The target is the DNA-binding transcriptional regulator BolA from Gammaproteobacteria.

Target sequence: MVIQQSITEKLQAALSPQYLDVVNESHMHSVPANSETHFKLVIVTDAFNAKRKVARQQHVYQLLAEELAGPVHALAMHTYTPDEWQDRAAPAPDSPNCLGGSKKDQG

Starting nanobody, numbered sequentially along the chain: QLQLVESGGGLVQAGGSMRLSCAASRNIDHYQMGWHRQAPGKQRELVAKIIIELPLYADSVKGRFTISRDNTKNTVYLQMNSLKVEDTAVYYCAAISEFDFAEYWGQGTQVTVSS

The two are predicted to dock like this:
Amino acid sequence: MVIQQSITEKLQAALSPQYLDVVNESHMHSVPANSETHFKLVIVTDAFNAKRKVARQQHVYQLLAEELAGPVHALAMHTYTPDEWQDRAAPAPDSPNCLGGSKKDQG
Amino acid sequence: QLQLVESGGGLVQAGGSMRLSCAASRNIDHYQMGWHRQAPGKQRELVAKIIIELPLYADSVKGRFTISRDNTKNTVYLQMNSLKVEDTAVYYCAAISEFDFAEYWGQGTQVTVSS
């Protein structure tokens, strides 16, 4: 978990996130056991205010450039402000497809 | 399925330059694109990747190689300058989906650097 801890520490230091989830998804791919090569991030931070999704992603990729140039093969992320996160978590009373649907992720 | 076709490889003398191209069969906007290489008897290694507009390089090629992408042509490039004999390898284009991490690989193009 050395890589996972490094990612977590860098994101905490740079973004002061209200919520951060760093998930090692390497086991879902054809890689050796205990690999730290595939990560999915959920990042909720006020630092994303007034930033478009692409700009948020570029900032995160720059923060993690060492890992991405080395051991991390693939990195996916979901980026939110706290307001966006609250809106995503709020249940829609009825989605466009009634109770069977979810709101589309705005990213 | 996304198809990737590399071109531009061949024989070059040490100190020379070469440009590789990777043509994708469809839009690559949501893919992390990269070049890997495999020398005889060695494991495949990352050479360069480009994520959105951020280029990243292996230490062995920094300052000599440049990756770029043209999403309007669905094409990724690798400009290789100051080539060394140890750059001799099969070079593979790779695409990794941002949504589900599905990986797509080209057939590879041979680069041979002679002294």

All structures here are predictions, and every verdict on binding is computed from them rather than measured.

Problem: With the starting nanobody as the reference, what does editing its CDR3 residue Phe101 to Ser do?

Solution: Predicted affinity is lower. Phe101 rests against the target's His29, His38, Phe39, Ala74, Leu75 and Ala76, whereas the serine variant cannot be placed reliably. A small polar side chain probably leaves this broad patch uncovered.

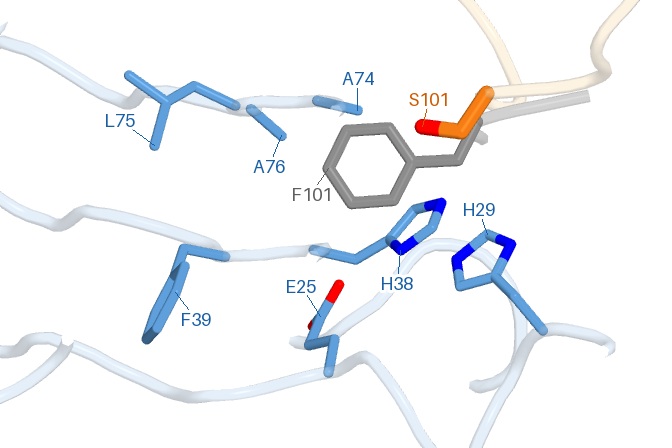
Phe101 to Ser, with the old side chain in gray, the new one in orange and target residues, including His38, Phe39 and Leu75, in blue. These views use one predicted model apiece and draw its polar contacts as dashes; the description keeps to bonds found in a majority of the models.

Problem: How does the binder respond to Lys49 to Glu in CDR2?

Solution: It underperforms badly in silico. Lys49 hydrogen-bonds to the target backbone at Leu68, Val72 and His73. Glutamate cannot donate such bonds to carbonyl oxygens, which may be why no dependable binding arrangement emerges.

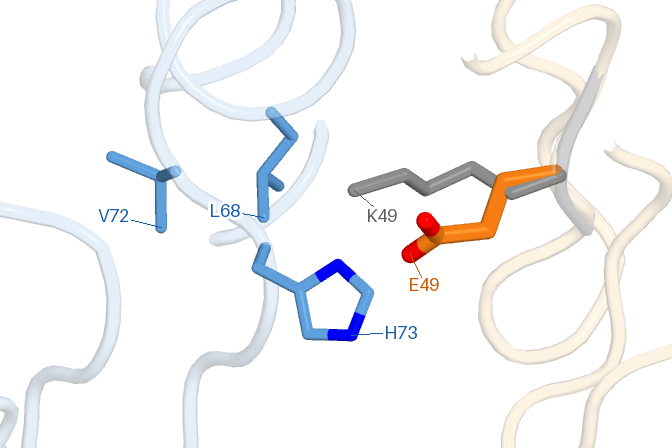
Lys49 to Glu, overlaid on the reference pose beside target Leu68, Val72 and His73.

Problem: What follows from shortening the binder's Glu53 to Asp, also in CDR2?

Solution: The modelled interface improves, and this variant becomes the reference. Glu53 only grazes target Gln58, while aspartate forms a hydrogen bond with it. The shorter chain seems to position the same carboxylate better against the glutamine's amide.

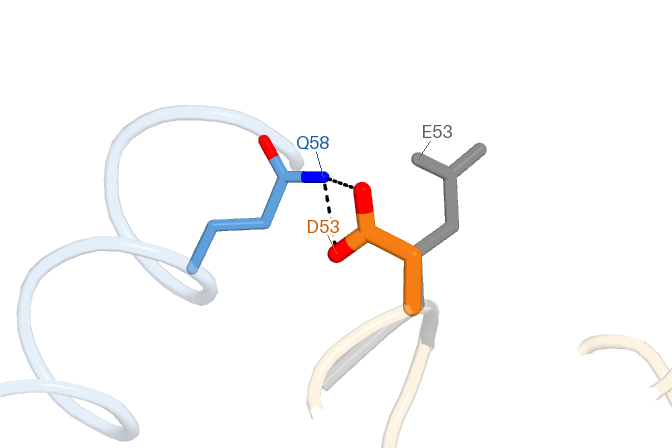
Glu53 to Asp beside target Gln58.

Problem: Next door in the binder, what is the effect of Leu54 to His?

Solution: Predicted affinity is much lower. Leucine lies against target Tyr61 and Gln62, and with histidine the complex becomes uncertain. A polar, rigid ring may cover the tyrosine less well than an aliphatic group does.

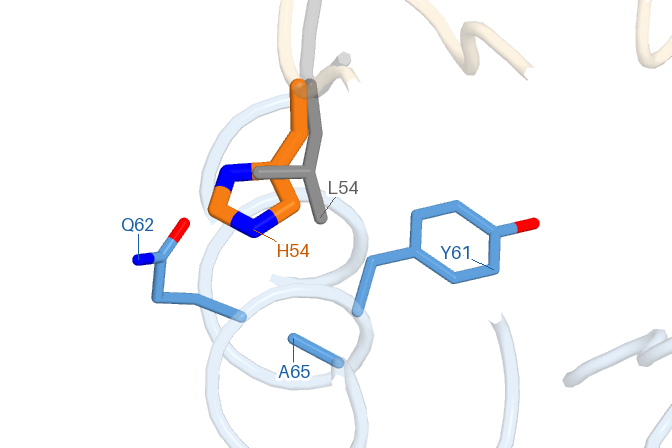
Leu54 to His, overlaid on the reference pose near target Tyr61, Gln62 and Ala65.

Problem: How does Glu103 to Tyr in the binder's CDR3 fare?

Solution: The variant is a far poorer predicted binder. Glu103 both touches and hydrogen-bonds to target His73, while the tyrosine variant has no trustworthy placement. A bulky neutral phenol apparently cannot replace the carboxylate as a partner for histidine.

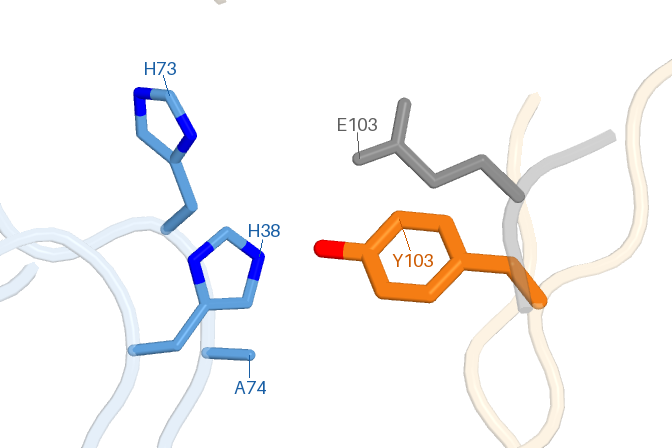
Glu103 to Tyr with target His38, His73 and Ala74.

Problem: What about Glu103 to His at the same position?

Solution: The modelled interface deteriorates sharply. No credible pose replaces the one in which glutamate bonds to target His73. Histidine can form hydrogen bonds too, so the acid's charge or geometry probably matters.

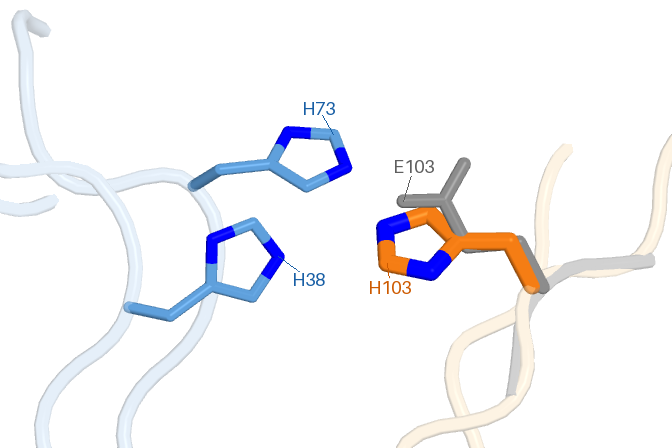
Glu103 to His, overlaid on the reference pose by target His38 and His73.

Problem: In the binder's CDR1, what comes of Gln32 to Thr?

Solution: Predicted affinity is far lower. Gln32 hydrogen-bonds to the backbone of target His73, and the threonine variant's position on BolA is unresolved. Threonine is polar but likely too short to span the gap.

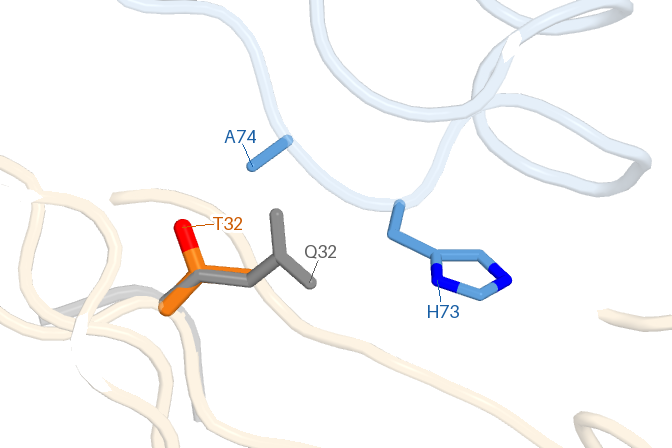
Gln32 to Thr near target His73 and Ala74.

Problem: And how does the binder do with Gln32 to Phe?

Solution: It underperforms heavily in silico, again without a reliable pose. Phenylalanine has length, but its side chain cannot hydrogen-bond to the backbone of target His73. Together, these trials suggest that the position needs both reach and polarity.

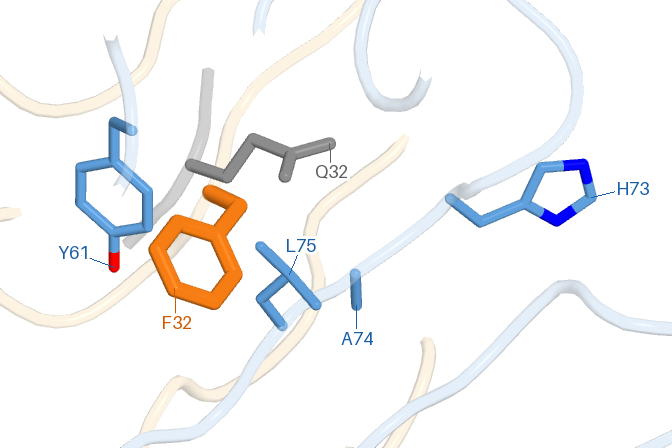
Gln32 to Phe among target Tyr61, His73, Ala74 and Leu75.

Problem: What does Ile96 to His do in the binder's CDR3?

Solution: It gives a much poorer predicted binder. Ile96 sits against target His73, whereas the variant cannot be positioned with confidence. The target histidine may need a nonpolar neighbour here alongside its polar partners.

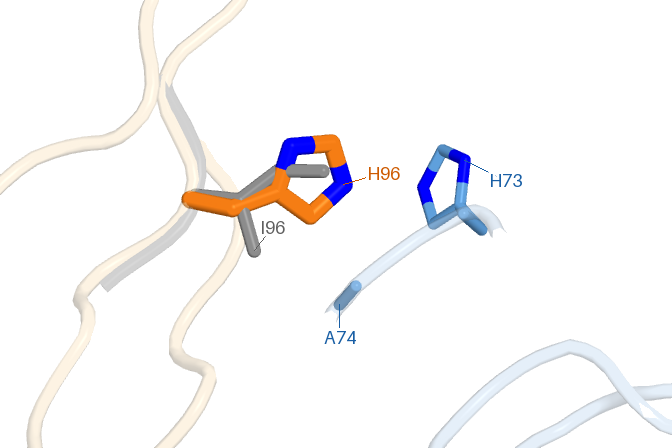
Ile96 to His, overlaid on the reference pose beside target His73 and Ala74.

Problem: How does changing the binder's Phe101 to Ile turn out?

Solution: The modelled interface deteriorates greatly. Isoleucine keeps the contact with target His29 but loses the strand residues His38, Phe39, Ala74, Leu75 and Ala76. Hydrophobicity alone seems insufficient when the side chain is short and branches close to the backbone.

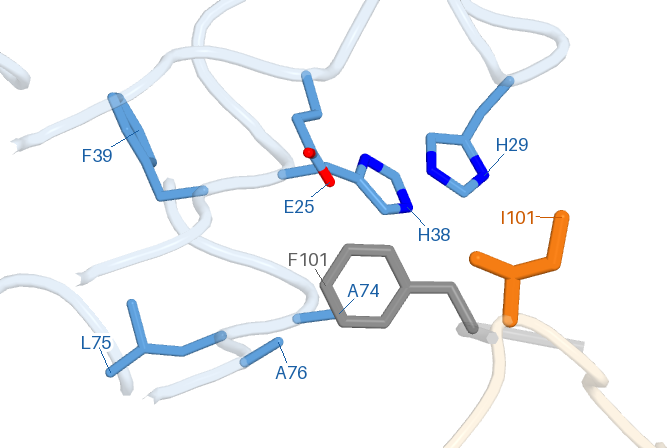
Phe101 to Ile with target residues including His29, His38, Phe39 and Leu75.

Problem: What happens with Glu98 to Met in the binder's CDR3?

Solution: The variant outperforms the reference in silico, so Met98 is carried forward with Asp53. Glutamate skims target Gln57, Tyr61 and Ala76, and methionine only brushes the latter two. These faint contacts do not explain the gain, though removing a charge beside nonpolar surface might help.

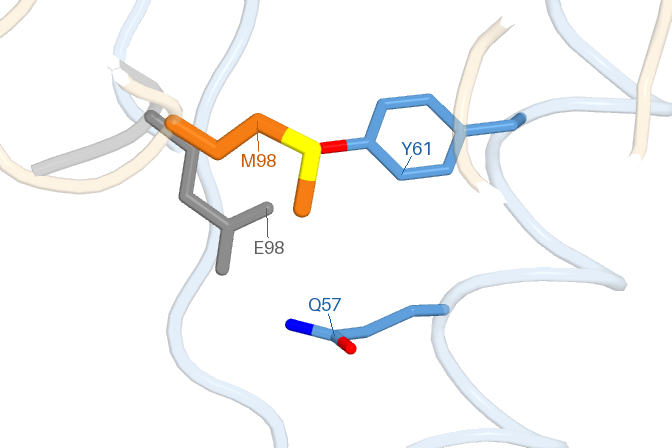
Glu98 to Met near target Gln57 and Tyr61.

Problem: In the binder's CDR2, what difference does Leu56 to Ile make?

Solution: Predicted affinity is lower. Leucine covers Ala65, Leu68 and Ala69 on a helical part of the target, while isoleucine misses Ala65. Binder Phe101 also loses touch with target Lys40. Moving the branch toward the backbone likely worsens the fit.

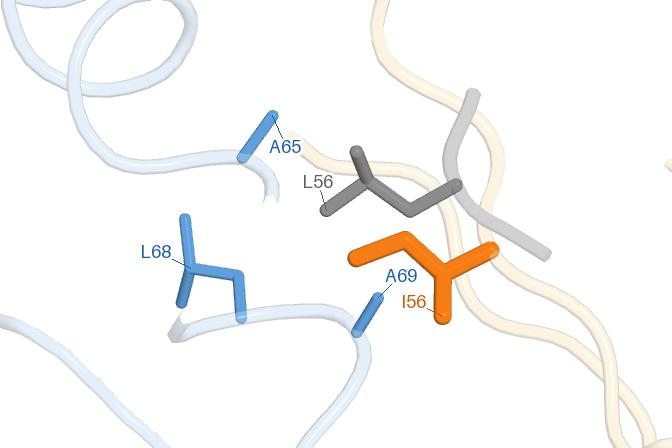
Leu56 to Ile against target Ala65, Leu68 and Ala69.

Problem: What is the result of Tyr57 to Gly, one binder residue along?

Solution: This is a far poorer predicted binder. Tyr57 scarcely meets target Ala69, and glycine makes no lasting contact. Elsewhere, binder Leu56 leaves target Ala65, binder Phe101 leaves target Lys40, and binder Glu103 loses its hydrogen bond to target His73. Such scattered losses suggest that tyrosine supports the nanobody's shape in a way flexible glycine cannot.

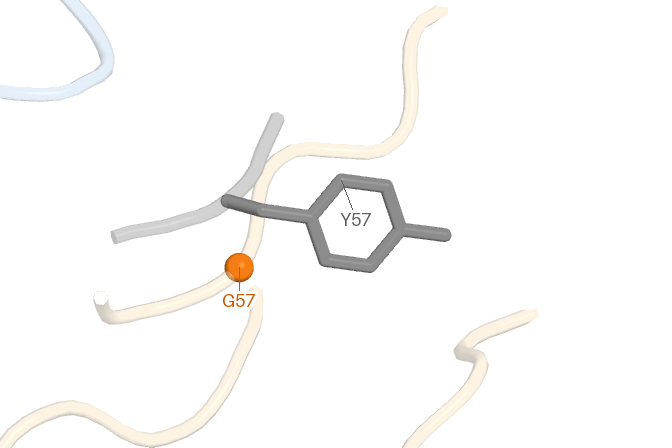
Tyr57 to Gly, with no target residue near enough to be drawn.

Problem: How does the binder fare with Lys49 to Gly?

Solution: Its predicted affinity is much lower, and its placement is uncertain. Glycine has no side chain to lean on target Leu68 or bond to the target backbone at Leu68, Val72 and His73. Since removal and charge reversal both hurt, lysine's long reach and ammonium group appear important.

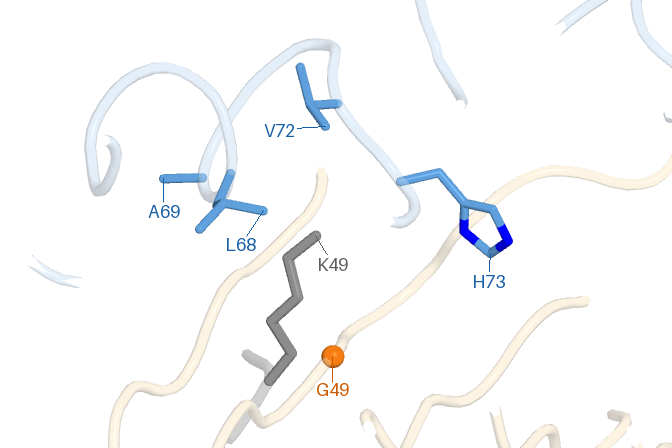
Lys49 to Gly with target Leu68, Ala69, Val72 and His73.

Problem: What does the binder edit Leu56 to Val bring?

Solution: The variant underperforms by a wide margin in silico. Leucine's fit over target Ala65, Leu68 and Ala69 gives way to a poorly defined complex. Valine branches early like isoleucine and is smaller still, which plausibly accounts for the greater cost.

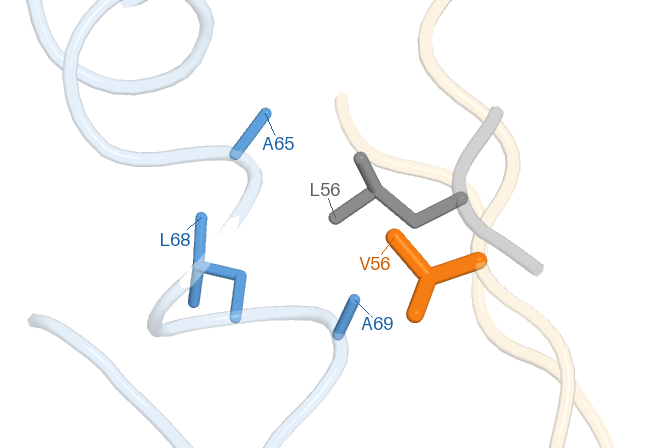
Leu56 to Val beside target Ala65, Leu68 and Ala69.

Problem: How does Glu103 to Leu affect the binder?

Solution: The modelled interface deteriorates severely. Leucine gives up glutamate's hydrogen bond to target His73 and finds no stable contact of its own. Binder Ile96 also parts from that histidine, so the acid may help hold CDR3 in place.

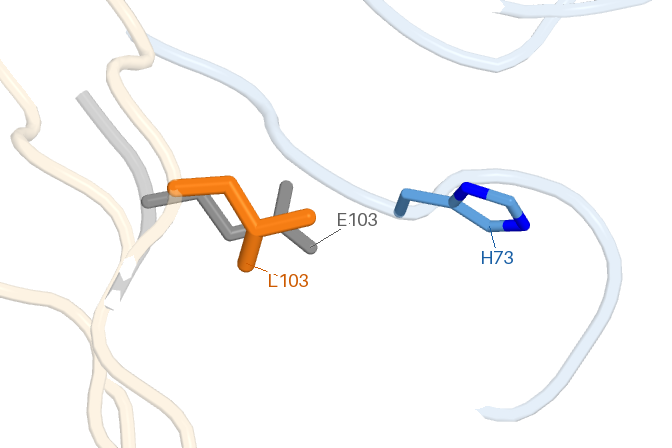
Glu103 to Leu near target His73.

Problem: What comes of changing the binder's Phe101 to Met?

Solution: Predicted affinity is higher, and Met101 joins Asp53 and Met98 in the reference. On the target, methionine retains His38, Phe39, Ala74, Leu75 and Ala76, exchanging His29 and Lys40 for Glu25. Binder Ile52 gains contact with target Val54, while the backbone of binder Phe99 loses a hydrogen bond to target Lys40. A long, flexible nonpolar chain seems to follow the strand surface in a way serine and isoleucine cannot, with no need for a ring.

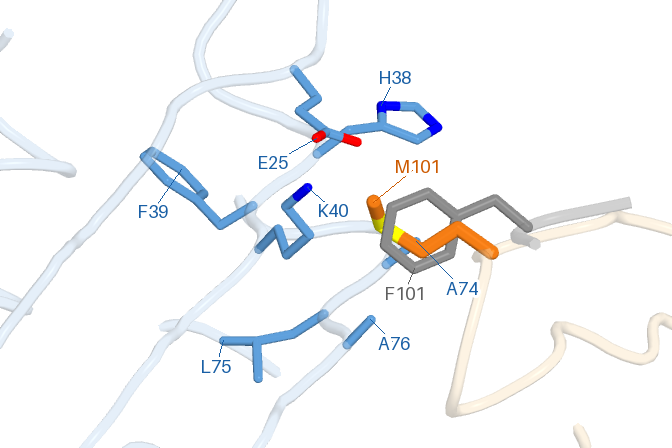
Phe101 to Met with target residues including Glu25, His38, Phe39 and Leu75.

Problem: What is the effect of Phe99 to His in the binder's CDR3?

Solution: Predicted affinity is essentially unchanged, and the reference keeps Phe99. Either ring makes only glancing contact with target Ala76 and His78, so its polarity probably matters little.

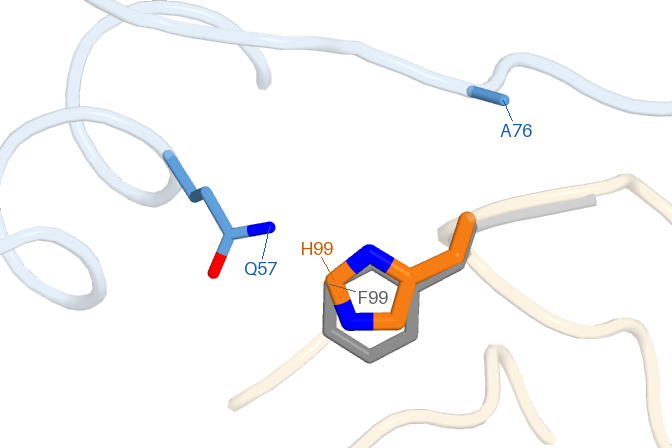
Phe99 to His near target Gln57 and Ala76.

Problem: How does the binder respond to Glu103 to Arg?

Solution: It is a much poorer predicted binder. Glutamate pairs with target His73, but the arginine variant settles into no convincing arrangement. As with tyrosine, histidine and leucine, losing the carboxylate is the likely cause.

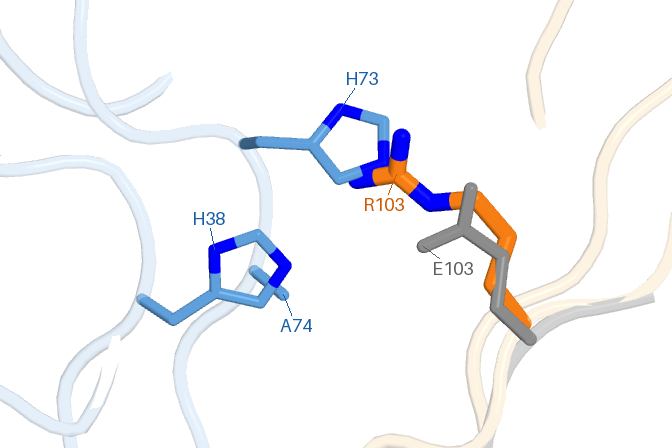
Glu103 to Arg, overlaid on the reference pose by target His38, His73 and Ala74.

The best design of the series combines Glu53 to Asp, Glu98 to Met and Phe101 to Met. It is a far better predicted binder than the starting nanobody, and its interface is modelled with confidence.

Final sequence: QLQLVESGGGLVQAGGSMRLSCAASRNIDHYQMGWHRQAPGKQRELVAKIIIDLPLYADSVKGRFTISRDNTKNTVYLQMNSLKVEDTAVYYCAAISMFDMAEYWGQGTQVTVSS

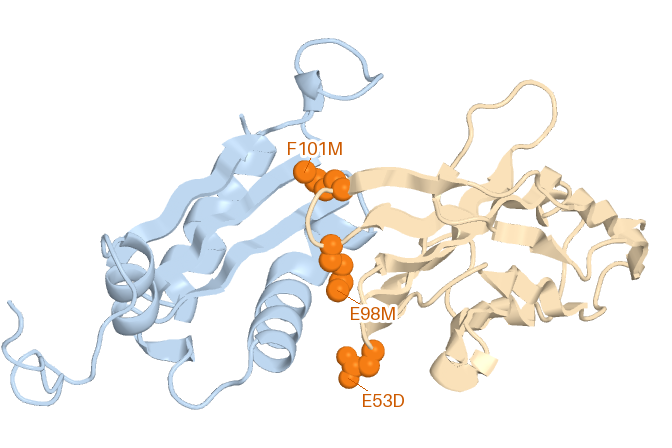
The whole final complex, with BolA in pale blue, the nanobody in pale orange and its edited side chains Asp53, Met98 and Met101 as orange spheres.

The predictions favor a binder that surrounds the target's His73 loop with specific partners: Lys49 and Gln32 to hydrogen-bond to its backbone, acidic Glu103 to bond to the histidine itself, and nonpolar Ile96 to rest against it. Along the target's helical surface, they favor aliphatic side chains in CDR2, namely Leu54, Leu56 and the untested Ile51 and Ile52, with a short acid at position 53 facing target Gln58.

In CDR3, the predictions prefer methionine to glutamate at 98, where it lies against target Tyr61 in the final model. At 101 they favor a nonpolar side chain long enough to reach the target's strands, with methionine ahead of phenylalanine. They disfavor replacing the binder's hydrogen-bonding residues at 32, 49 and 103, putting histidine at 54 or 96, using small or early-branching side chains at 56 or 101, and reducing Tyr57 to glycine, even though that tyrosine hardly touches BolA.